# Changing a nanobody against a Collimonas pectate lyase-like protein

The target is a parallel beta helix pectate lyase-like protein from Collimonas sp. PA-H2, possibly a single domain of it: MTIHAGWRGVVMGGGGNVLRDSTIDVDGHTAVYMYGPGSIIENNTIIIHRNGDAKPFDAAIKLRDAHGAVVRNNRIIYKGGWLGKAPAAVNLLDSTDVLIEGNTVENFDKLVRINGDSKYAEKDNSLK

The starting nanobody, numbered sequentially along its chain: EVQLVESGGGLVQAGGSLRLSCVASGITSKIIVMAWYRQPPGNERDWVATIENKHAEYADSVKGRFTVSRDNAKNTLYLQMNSLEPEDTATYYCWDFIRNIWGQGTLVTVSS

Computed backbone of the complex, before any changes:
């Protein structure tokens, strides 16, 4: 599935959400916002076109209260230009037992930013 | 239909305090990521603060002086502004991050 959105792409709540095999292309700094446990984000292409400074709350993928979430095998691309700060690729808020693996992250300043009570494991990610 | 309405602005002396309110109508506020921005006269709109769950983040220029909070029962976002400086003079806007909706703004003028 391909999503072209202006400000922000996908918002899902309630837990157990699955976003897979999709292309998400946004003009803002956040393409995916999910809250609730057990969410899966896998095999997506996520494109951030925003040109300008990211704020501390921005991330391509934002997870909140997302215990046990899996972010796997995504290609996450920042195309916002060279003059401003990029957001983090993934931001966790109050999310534990999160697995972040096999993602390819392009032109972001960092892979993961955590806030609140958040803990994650990472494996086989690349930051270009 | 969703609307955001700011209030609480006014004229205040430097060193004073004000509390701004932003009331959301026509929405549930259970999972709203809300922010305050301000637009000084003749300048662009600048980020002030954001609240998400109980986690708040602030622009460096207001840290320690401003506090953002919300009351979900009243669908209201607050900005407590202490130790105000003339440089805080601006129209203050609340913003719903999820819906990309702005309020109309409330003017704060801080005099010397």
């Amino acid at each position: 599935m391909t999503i072209h959105a202006g400000w922000r792409g996908v918002v899902m709540g309630g837990g157990g959400n699955v976003l897979r095999d999709s292309t998400i292309d946004v003009d803002g700094h956040t393409a995916v916002y999910m809250y609730g446990p057990g969410s899966i984000i896998e095999n997506n292409t996520i494109i951030i076109h925003r040109n300008g400074d990211a704020k501390p709350f921005d991330a391509a993928i934002k997870l909140r209260d997302a215990h046990g979430a899996v972010v796997r095998n995504n290609r996450i691309i920042y195309k916002g230009g060279w003059l401003g700060k990029a957001p983090a690729a993934v931001n966790l808020l109050d999310s534990t037992d999160v697995l972040i693996e096999g993602n390819t992250v392009e032109n972001f300043d960092k892979l993961v930013r955590i806030n609140g009570d958040s803990k994650y494991a990472e494996k086989d990610n690349s930051l270009k | 239909e969703v609307q955001l309405v700011e209030s609480g602005g006014g004229l205040v002396q430097a060193g004073g305090s004000l509390r701004l309110s932003c009331v959301a109508s026509g929405i549930t506020s259970k999972i709203i990521v809300m922010a305050w921005y301000r637009q000084p006269p003749g300048n662009e709109r600048d980020w002030v603060a954001t609240i998400e769950n109980k986690h708040a983040e602030y622009a460096d220029s207001v840290k320690g002086r401003f506090t953002v909070s919300r009351d979900n029962a009243k669908n209201t976002l607050y900005l407590q502004m202490n130790s105000l400086e003339p440089e805080d003079t601006a129209t203050y806007y609340c913003w719903d991050f999820i819906r990309n909706i702005w309020g109309q703004g409330t003017l704060v003028t801080v005099s010397s």

All structures here, and all verdicts on whether binding rises, falls or holds, are computed rather than measured.

## N to F at position 53, W to I at position 95

Q: How do these changes in the binder's CDR2 and CDR3 compare with the starting design, the first baseline?

A: The mutant is far less likely to bind, by the model, and has no reliable placement. N53 hydrogen-bonds to target R64, D65 and D94, which a phenyl ring cannot do. W95 rests against target W7 and F57, where isoleucine offers less surface. Either change could be responsible.

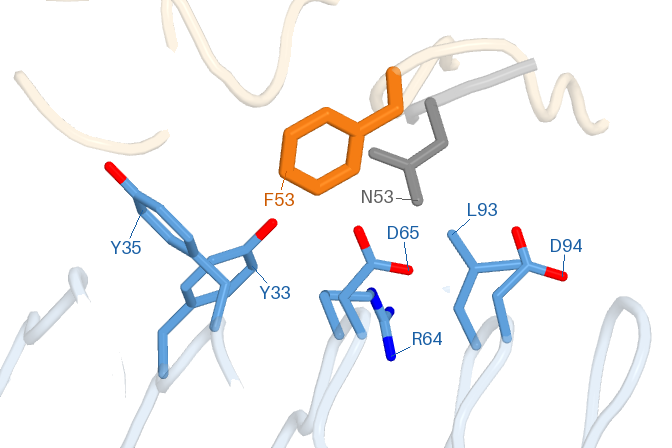
N to F at position 53 near target R64, D65 and D94, with the old side chain gray, the new one orange and the target blue. Only one of the repeated predictions is pictured each time, with dashes for its possible hydrogen bonds; the discussion ignores those that don't recur across predictions.

## H to R at position 55, F to N at position 97, N to V at position 100

Q: What follows from changing one CDR2 and two CDR3 residues together?

A: The mutant underperforms badly in silico, with no trustworthy docked structure. In the baseline, H55 touches target L93 and N115, N100 touches target W7, and F97 sits among target W7, R8, T30, Y33 and F57. Losing that central ring is a plausible cause, but it is not tested alone.

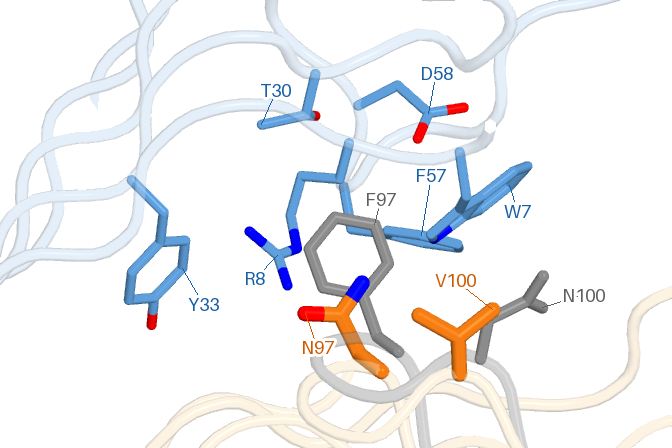
F to N at position 97 and N to V at position 100, overlaid on the baseline pose near target W7, Y33 and F57.

## V to I at position 33, E to A at position 52

Q: How does a larger CDR1 side chain fare alongside a shorter CDR2 one?

A: The pair is computed to be strongly unfavorable, leaving the binder's position uncertain. Both original residues contact target Y33. E52 also hydrogen-bonds to it and forms a salt bridge with target K62. Alanine can make neither bond, though crowding by isoleucine could also contribute.

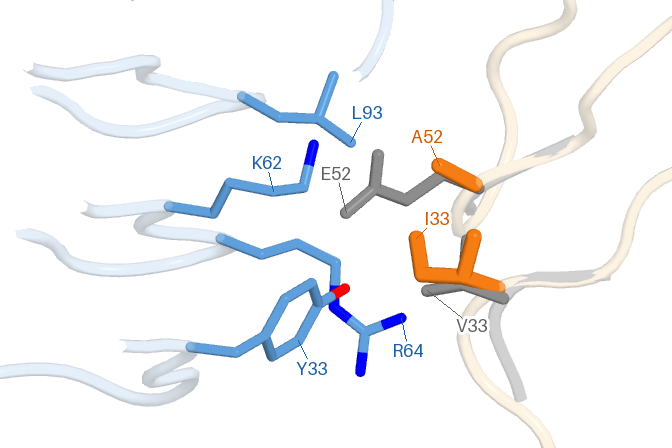
E to A at position 52 and V to I at position 33, overlaid on the baseline pose near target Y33 and K62.

## N to G at position 53, F to W at position 97

Q: What happens when CDR2 loses a side chain and CDR3 gets a larger ring?

A: The modelled interaction gets stronger, and this mutant becomes the baseline. W97 keeps most of phenylalanine's neighbors, reaches target K62, hydrogen-bonds to target D58, and makes backbone hydrogen bonds with target W7 and R8. G53 gives up asparagine's bonds and only grazes target R64, while binder I31 gains contact with target V11, M12 and Y33. The broad indole may suit this partly aromatic site, but the two changes share the credit.

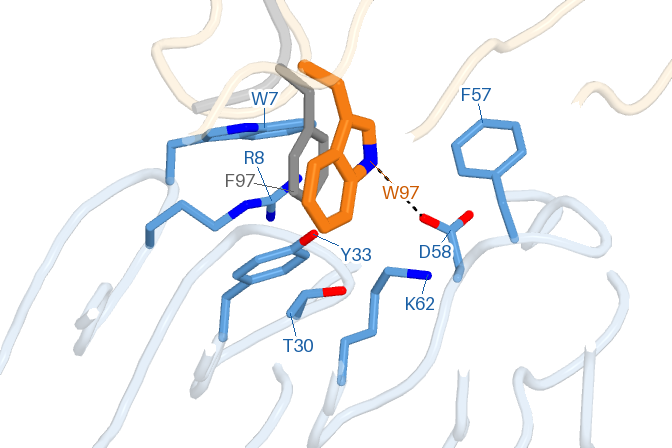
F to W at position 97 among target W7, R8, Y33, F57, D58 and K62.

## V to A at position 33

Q: What does trimming this CDR1 side chain do?

A: The change is computed to be unfavorable. V33 leans on target Y33, whereas alanine has no lasting contact. Binder I31 also loses target V11, M12 and Y33, although I32 picks up target Y35. In this setting, valine may help seat CDR1.

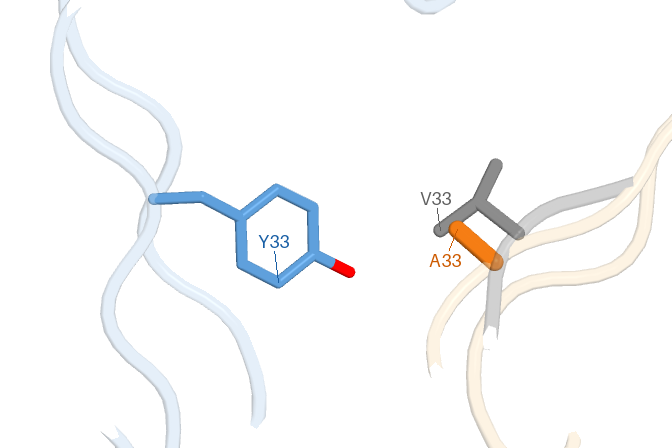
V to A at position 33 beside target Y33.

## V to A at position 33, E to R at position 57

Q: And if the same trim comes with a charge reversal in CDR2?

A: The mutant underperforms the baseline in silico. A33 only brushes target Y33, and binder I31 again loses its contacts. R57 hydrogen-bonds to target N91, N115 and the P56 backbone, but forfeits glutamate's salt bridge to target R113 and brings positive charge near target K62. Since alanine alone already costs something, arginine's share is unclear.

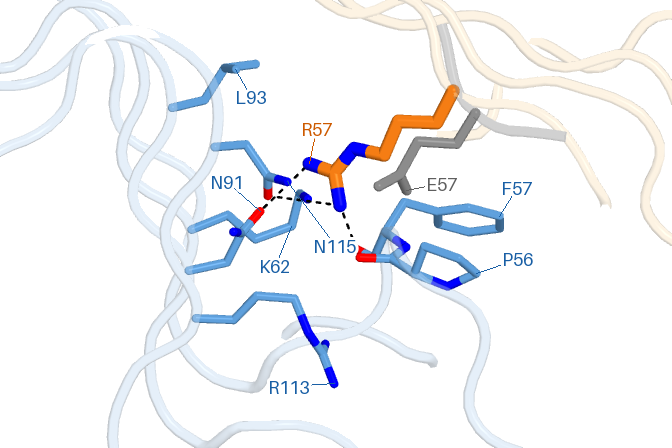
E to R at position 57 near target P56, K62, N91, R113 and N115.

## I to L at position 32, T to F at position 50, I to L at position 98

Q: How does a hydrophobic replacement in each CDR fare?

A: The mutant is more likely to bind, by the model, and becomes the baseline. Where I32 only skims target R64, L32 lies against target Y33 and Y35. F50 extends threonine's contact with target F57 to P56. L98 trades contact with target Y33 for a backbone hydrogen bond to target W7. Binder V33 and W95 now touch target F57, while I31 loses its contacts. Better coverage of the target's rings may explain the combined gain.

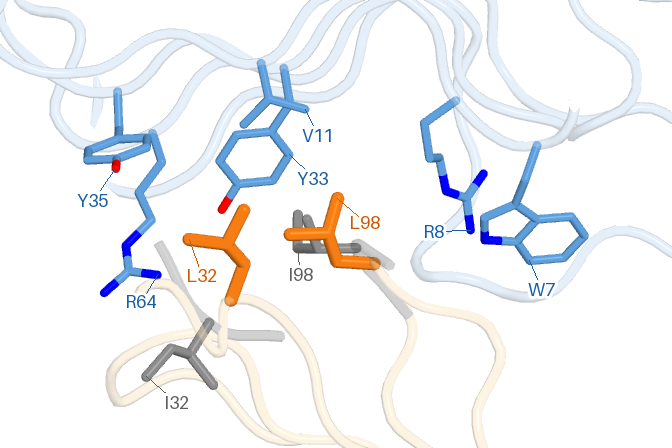
I to L at positions 32 and 98 near target W7, Y33 and Y35.

## W to K at position 97

Q: Can lysine stand in for this CDR3 tryptophan?

A: The change is computed to be very unfavorable, and no dependable pose emerges. W97 nestles among target R8, T30, Y33, F57 and K62. Lysine probably fails to fill that space, and it would put positive charge beside two basic residues.

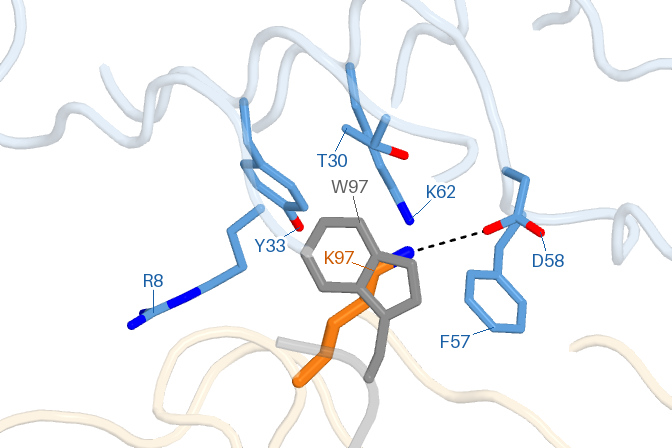
W to K at position 97 among target R8, Y33, F57 and K62.

## R to Q at position 99

Q: Does the charge on this CDR3 residue matter?

A: Predicted binding is about the same, so the baseline stays. R99 has no persistent target contact, and glutamine merely brushes target W7, consistent with a position at the fringe.

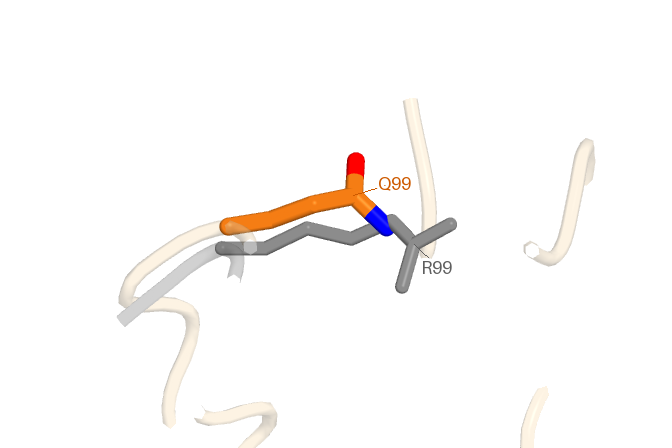
R to Q at position 99, with no target residue close enough to draw.

## F to L at position 50

Q: What if this CDR2 residue stays hydrophobic but loses its ring?

A: The modelled interaction gets weaker. L50 still touches target F57 but not P56, and binder V33 and W97 both lose F57. Contacts gained elsewhere, including a hydrogen bond from binder E57 to target N115, do not compensate. A phenyl ring may support packing around target F57 better.

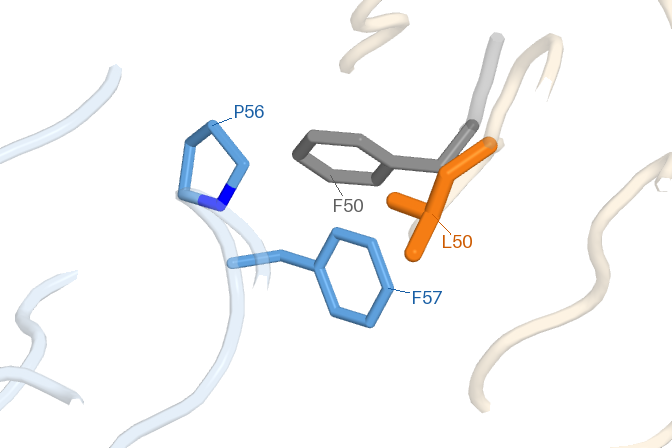
F to L at position 50 beside target P56 and F57.

## E to W at position 57

Q: How does a bulky ring do in place of this CDR2 acid?

A: It underperforms in silico. W57 exchanges the salt bridge to target R113 for contact with target P56 and N115. Binder D46 gains a salt bridge to target K55, but binder V33 and W95 lose target F57, and F50 loses target P56. The indole may disturb its neighbors' packing.

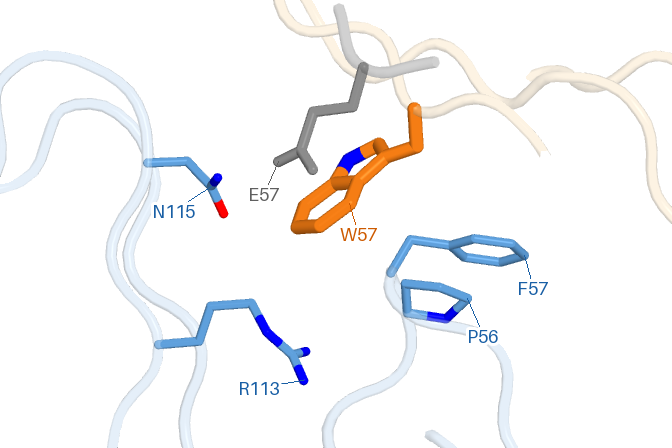
E to W at position 57 near target P56, F57, R113 and N115.

## G to T at position 53

Q: What does restoring a small side chain here in CDR2 do?

A: The modelled interaction is essentially unchanged, and glycine stays. Threonine rests against target R64, which glycine only grazes. There seems to be room for it, but little to gain.

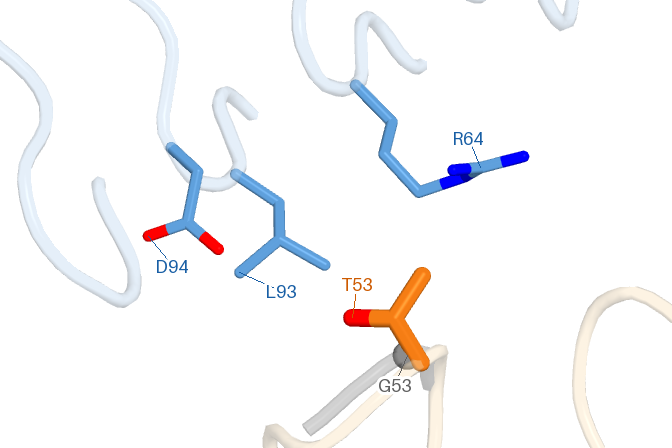
G to T at position 53 near target R64, L93 and D94.

## H to F at position 55

Q: Does the kind of ring matter at this CDR2 position?

A: The change is computed to be neutral and is not kept. Phenylalanine preserves histidine's contacts with target L93 and N115 and adds target G116. Histidine's polar nitrogens appear dispensable.

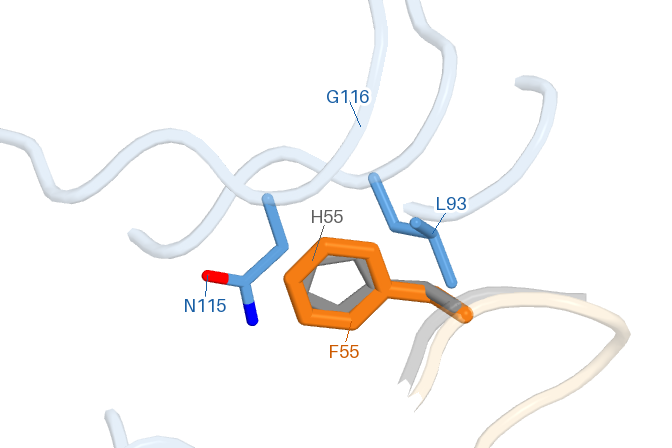
H to F at position 55 beside target L93, N115 and G116.

## N to D at position 100

Q: What does a negative charge do at this end of CDR3?

A: The mutant performs on a par with the baseline in silico and is set aside. Both similarly shaped side chains lie against target W7. Elsewhere, binder L32 gains a backbone hydrogen bond to target R64, while binder K30 brings a like charge near that arginine.

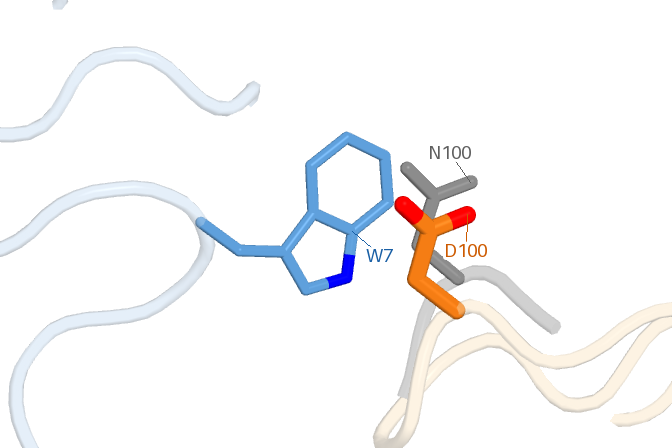
N to D at position 100 beside target W7.

## E to Q at position 57

Q: What if this CDR2 side chain keeps its size but loses its charge?

A: The mutant is about as likely to bind, by the model, so the baseline stands. The salt bridge to target R113 disappears, and glutamine only lightly touches target P56, F57 and N115. Binder L32 loses target Y33 and Y35, which binder L98 and I31 respectively pick up. The bridge thus seems dispensable, suggesting that bulk was tryptophan's problem.

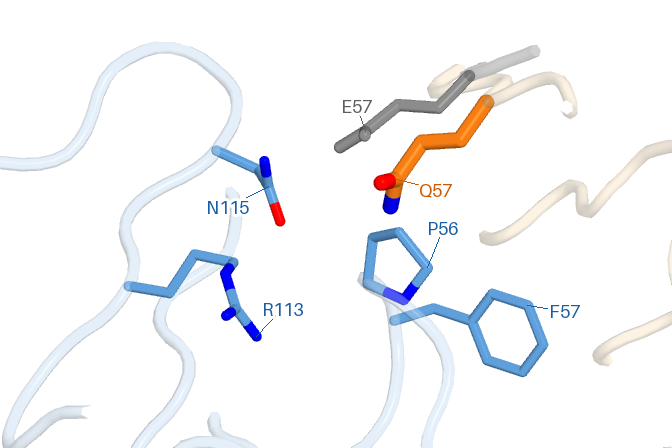
E to Q at position 57 near target P56, F57, R113 and N115.

## G to P at position 53, N to L at position 100

Q: How does a proline in CDR2 combine with a leucine in CDR3?

A: The mutant is computed to be far worse, with no convincing binding arrangement. Proline could distort the loop beside target R64, and leucine replaces a small polar residue against target W7. Their effects cannot be separated.

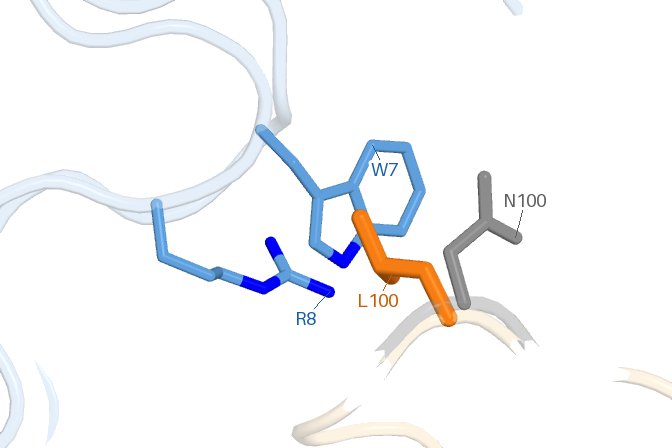
N to L at position 100, overlaid on the baseline pose near target W7 and R8.

## K to P at position 30, E to D at position 52, H to Y at position 55

Q: What comes of these changes across CDR1 and CDR2?

A: The modelled interaction weakens. K30 hydrogen-bonds to and lies against target Y35, which proline scarcely reaches. The shorter D52 keeps the bonds to target Y33 and K62 and adds a salt bridge to target R64, but no longer packs against Y33. Y55 adds a hydrogen bond to target N115. Lost contact with the target's tyrosines may outweigh the new bonds, though no single change can be blamed.

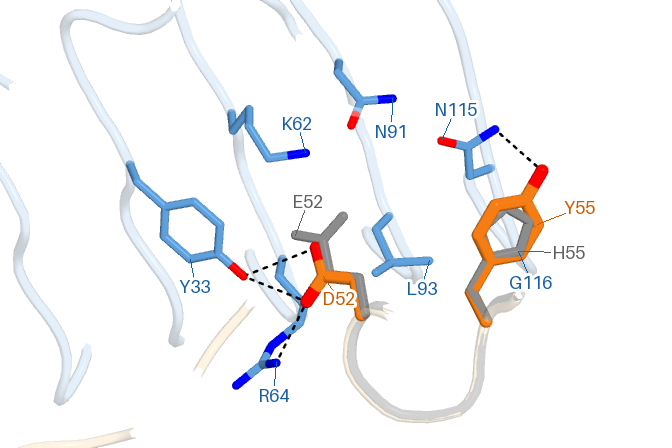
E to D at position 52 and H to Y at position 55 near target Y33, K62, R64 and N115.

## V to A at position 33, with L32, F50 and L98 present

Q: What does this CDR1 trim do to the current baseline?

A: Here it outperforms in silico and is carried forward. Alanine gives up valine's contact with target F57, binder F50 loses target P56, and binder L32 gains a backbone hydrogen bond to target R64. That bond also appears in mutants that do not improve, so the contacts do not fully explain the gain. Perhaps valine is useful beside the small T50 but crowds the larger F50.

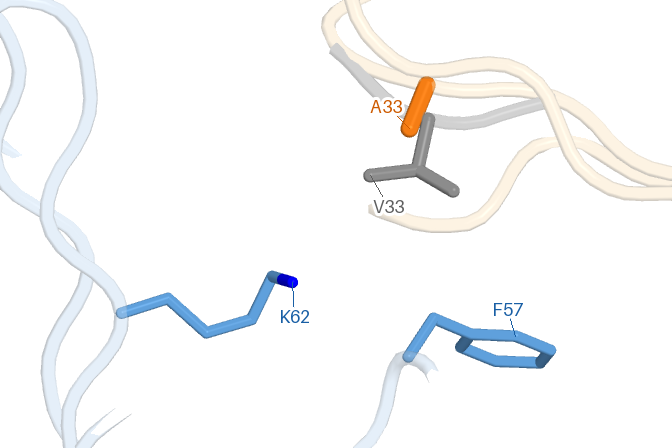
V to A at position 33 near target F57 and K62.

## F to S at position 50

Q: How does a small polar residue do at this CDR2 position?

A: The modelled interaction gets much weaker, and the baseline remains. Serine still touches target F57, so the contacts alone do not explain the drop. It presumably covers much less of that ring, especially with only alanine at binder position 33.

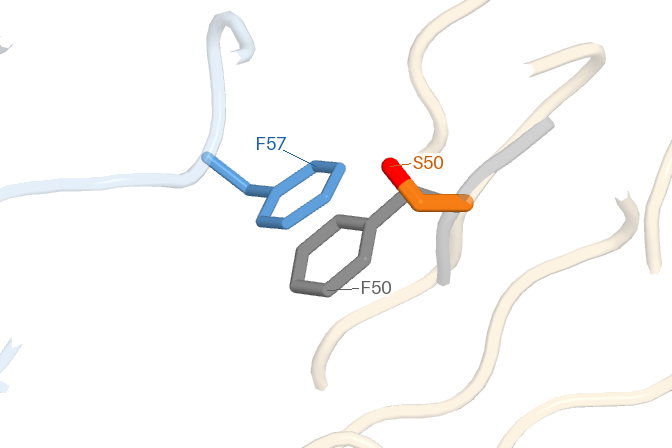
F to S at position 50 beside target F57.

## The resulting design and what this target wants

The best design overall is: EVQLVESGGGLVQAGGSLRLSCVASGITSKILAMAWYRQPPGNERDWVAFIEGKHAEYADSVKGRFTVSRDNAKNTLYLQMNSLEPEDTATYYCWDWLRNIWGQGTLVTVSS

It carries L32, A33, F50, G53, W97 and L98. It far outperforms the starting design in silico, and its interface is predicted with confidence.

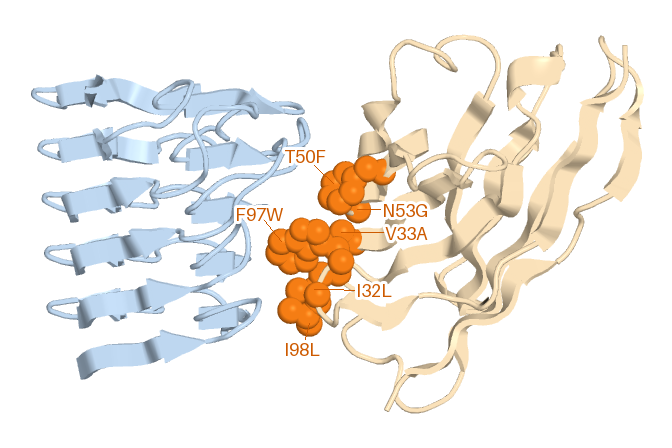
The final complex, with the target pale blue, the binder pale orange and side chains that differ from the start as orange spheres.

The predictions favor hydrophobic coverage of the target's aromatic residues. Binder W47, F50, W95 and W97 gather on target F57, W95 and N100 touch target W7, and L32 covers target Y33 and Y35. The clearest evidence is for aromatic side chains at binder positions 50 and 97, where single replacements lower predicted binding. W47 is never varied, and W95 only alongside another change.

Polar contacts accompany this packing. Binder E52 engages target Y33 and K62, and both mutants that alter it fare worse, though each has other changes. Binder W97 and L98 make backbone hydrogen bonds to the target's W7 loop.

The model allows more freedom elsewhere on the binder: G or T at 53, H or F at 55, E or Q at 57, R or Q at 99, and N or D at 100. It disfavors lysine at 97, leucine or serine at 50, and tryptophan at 57. Prolines at 30 and 53 and phenylalanine at 53 are suspect, but appear only in combinations. Position 33 should be chosen together with its surroundings, since alanine is favored there only once L32, F50 and L98 are in place.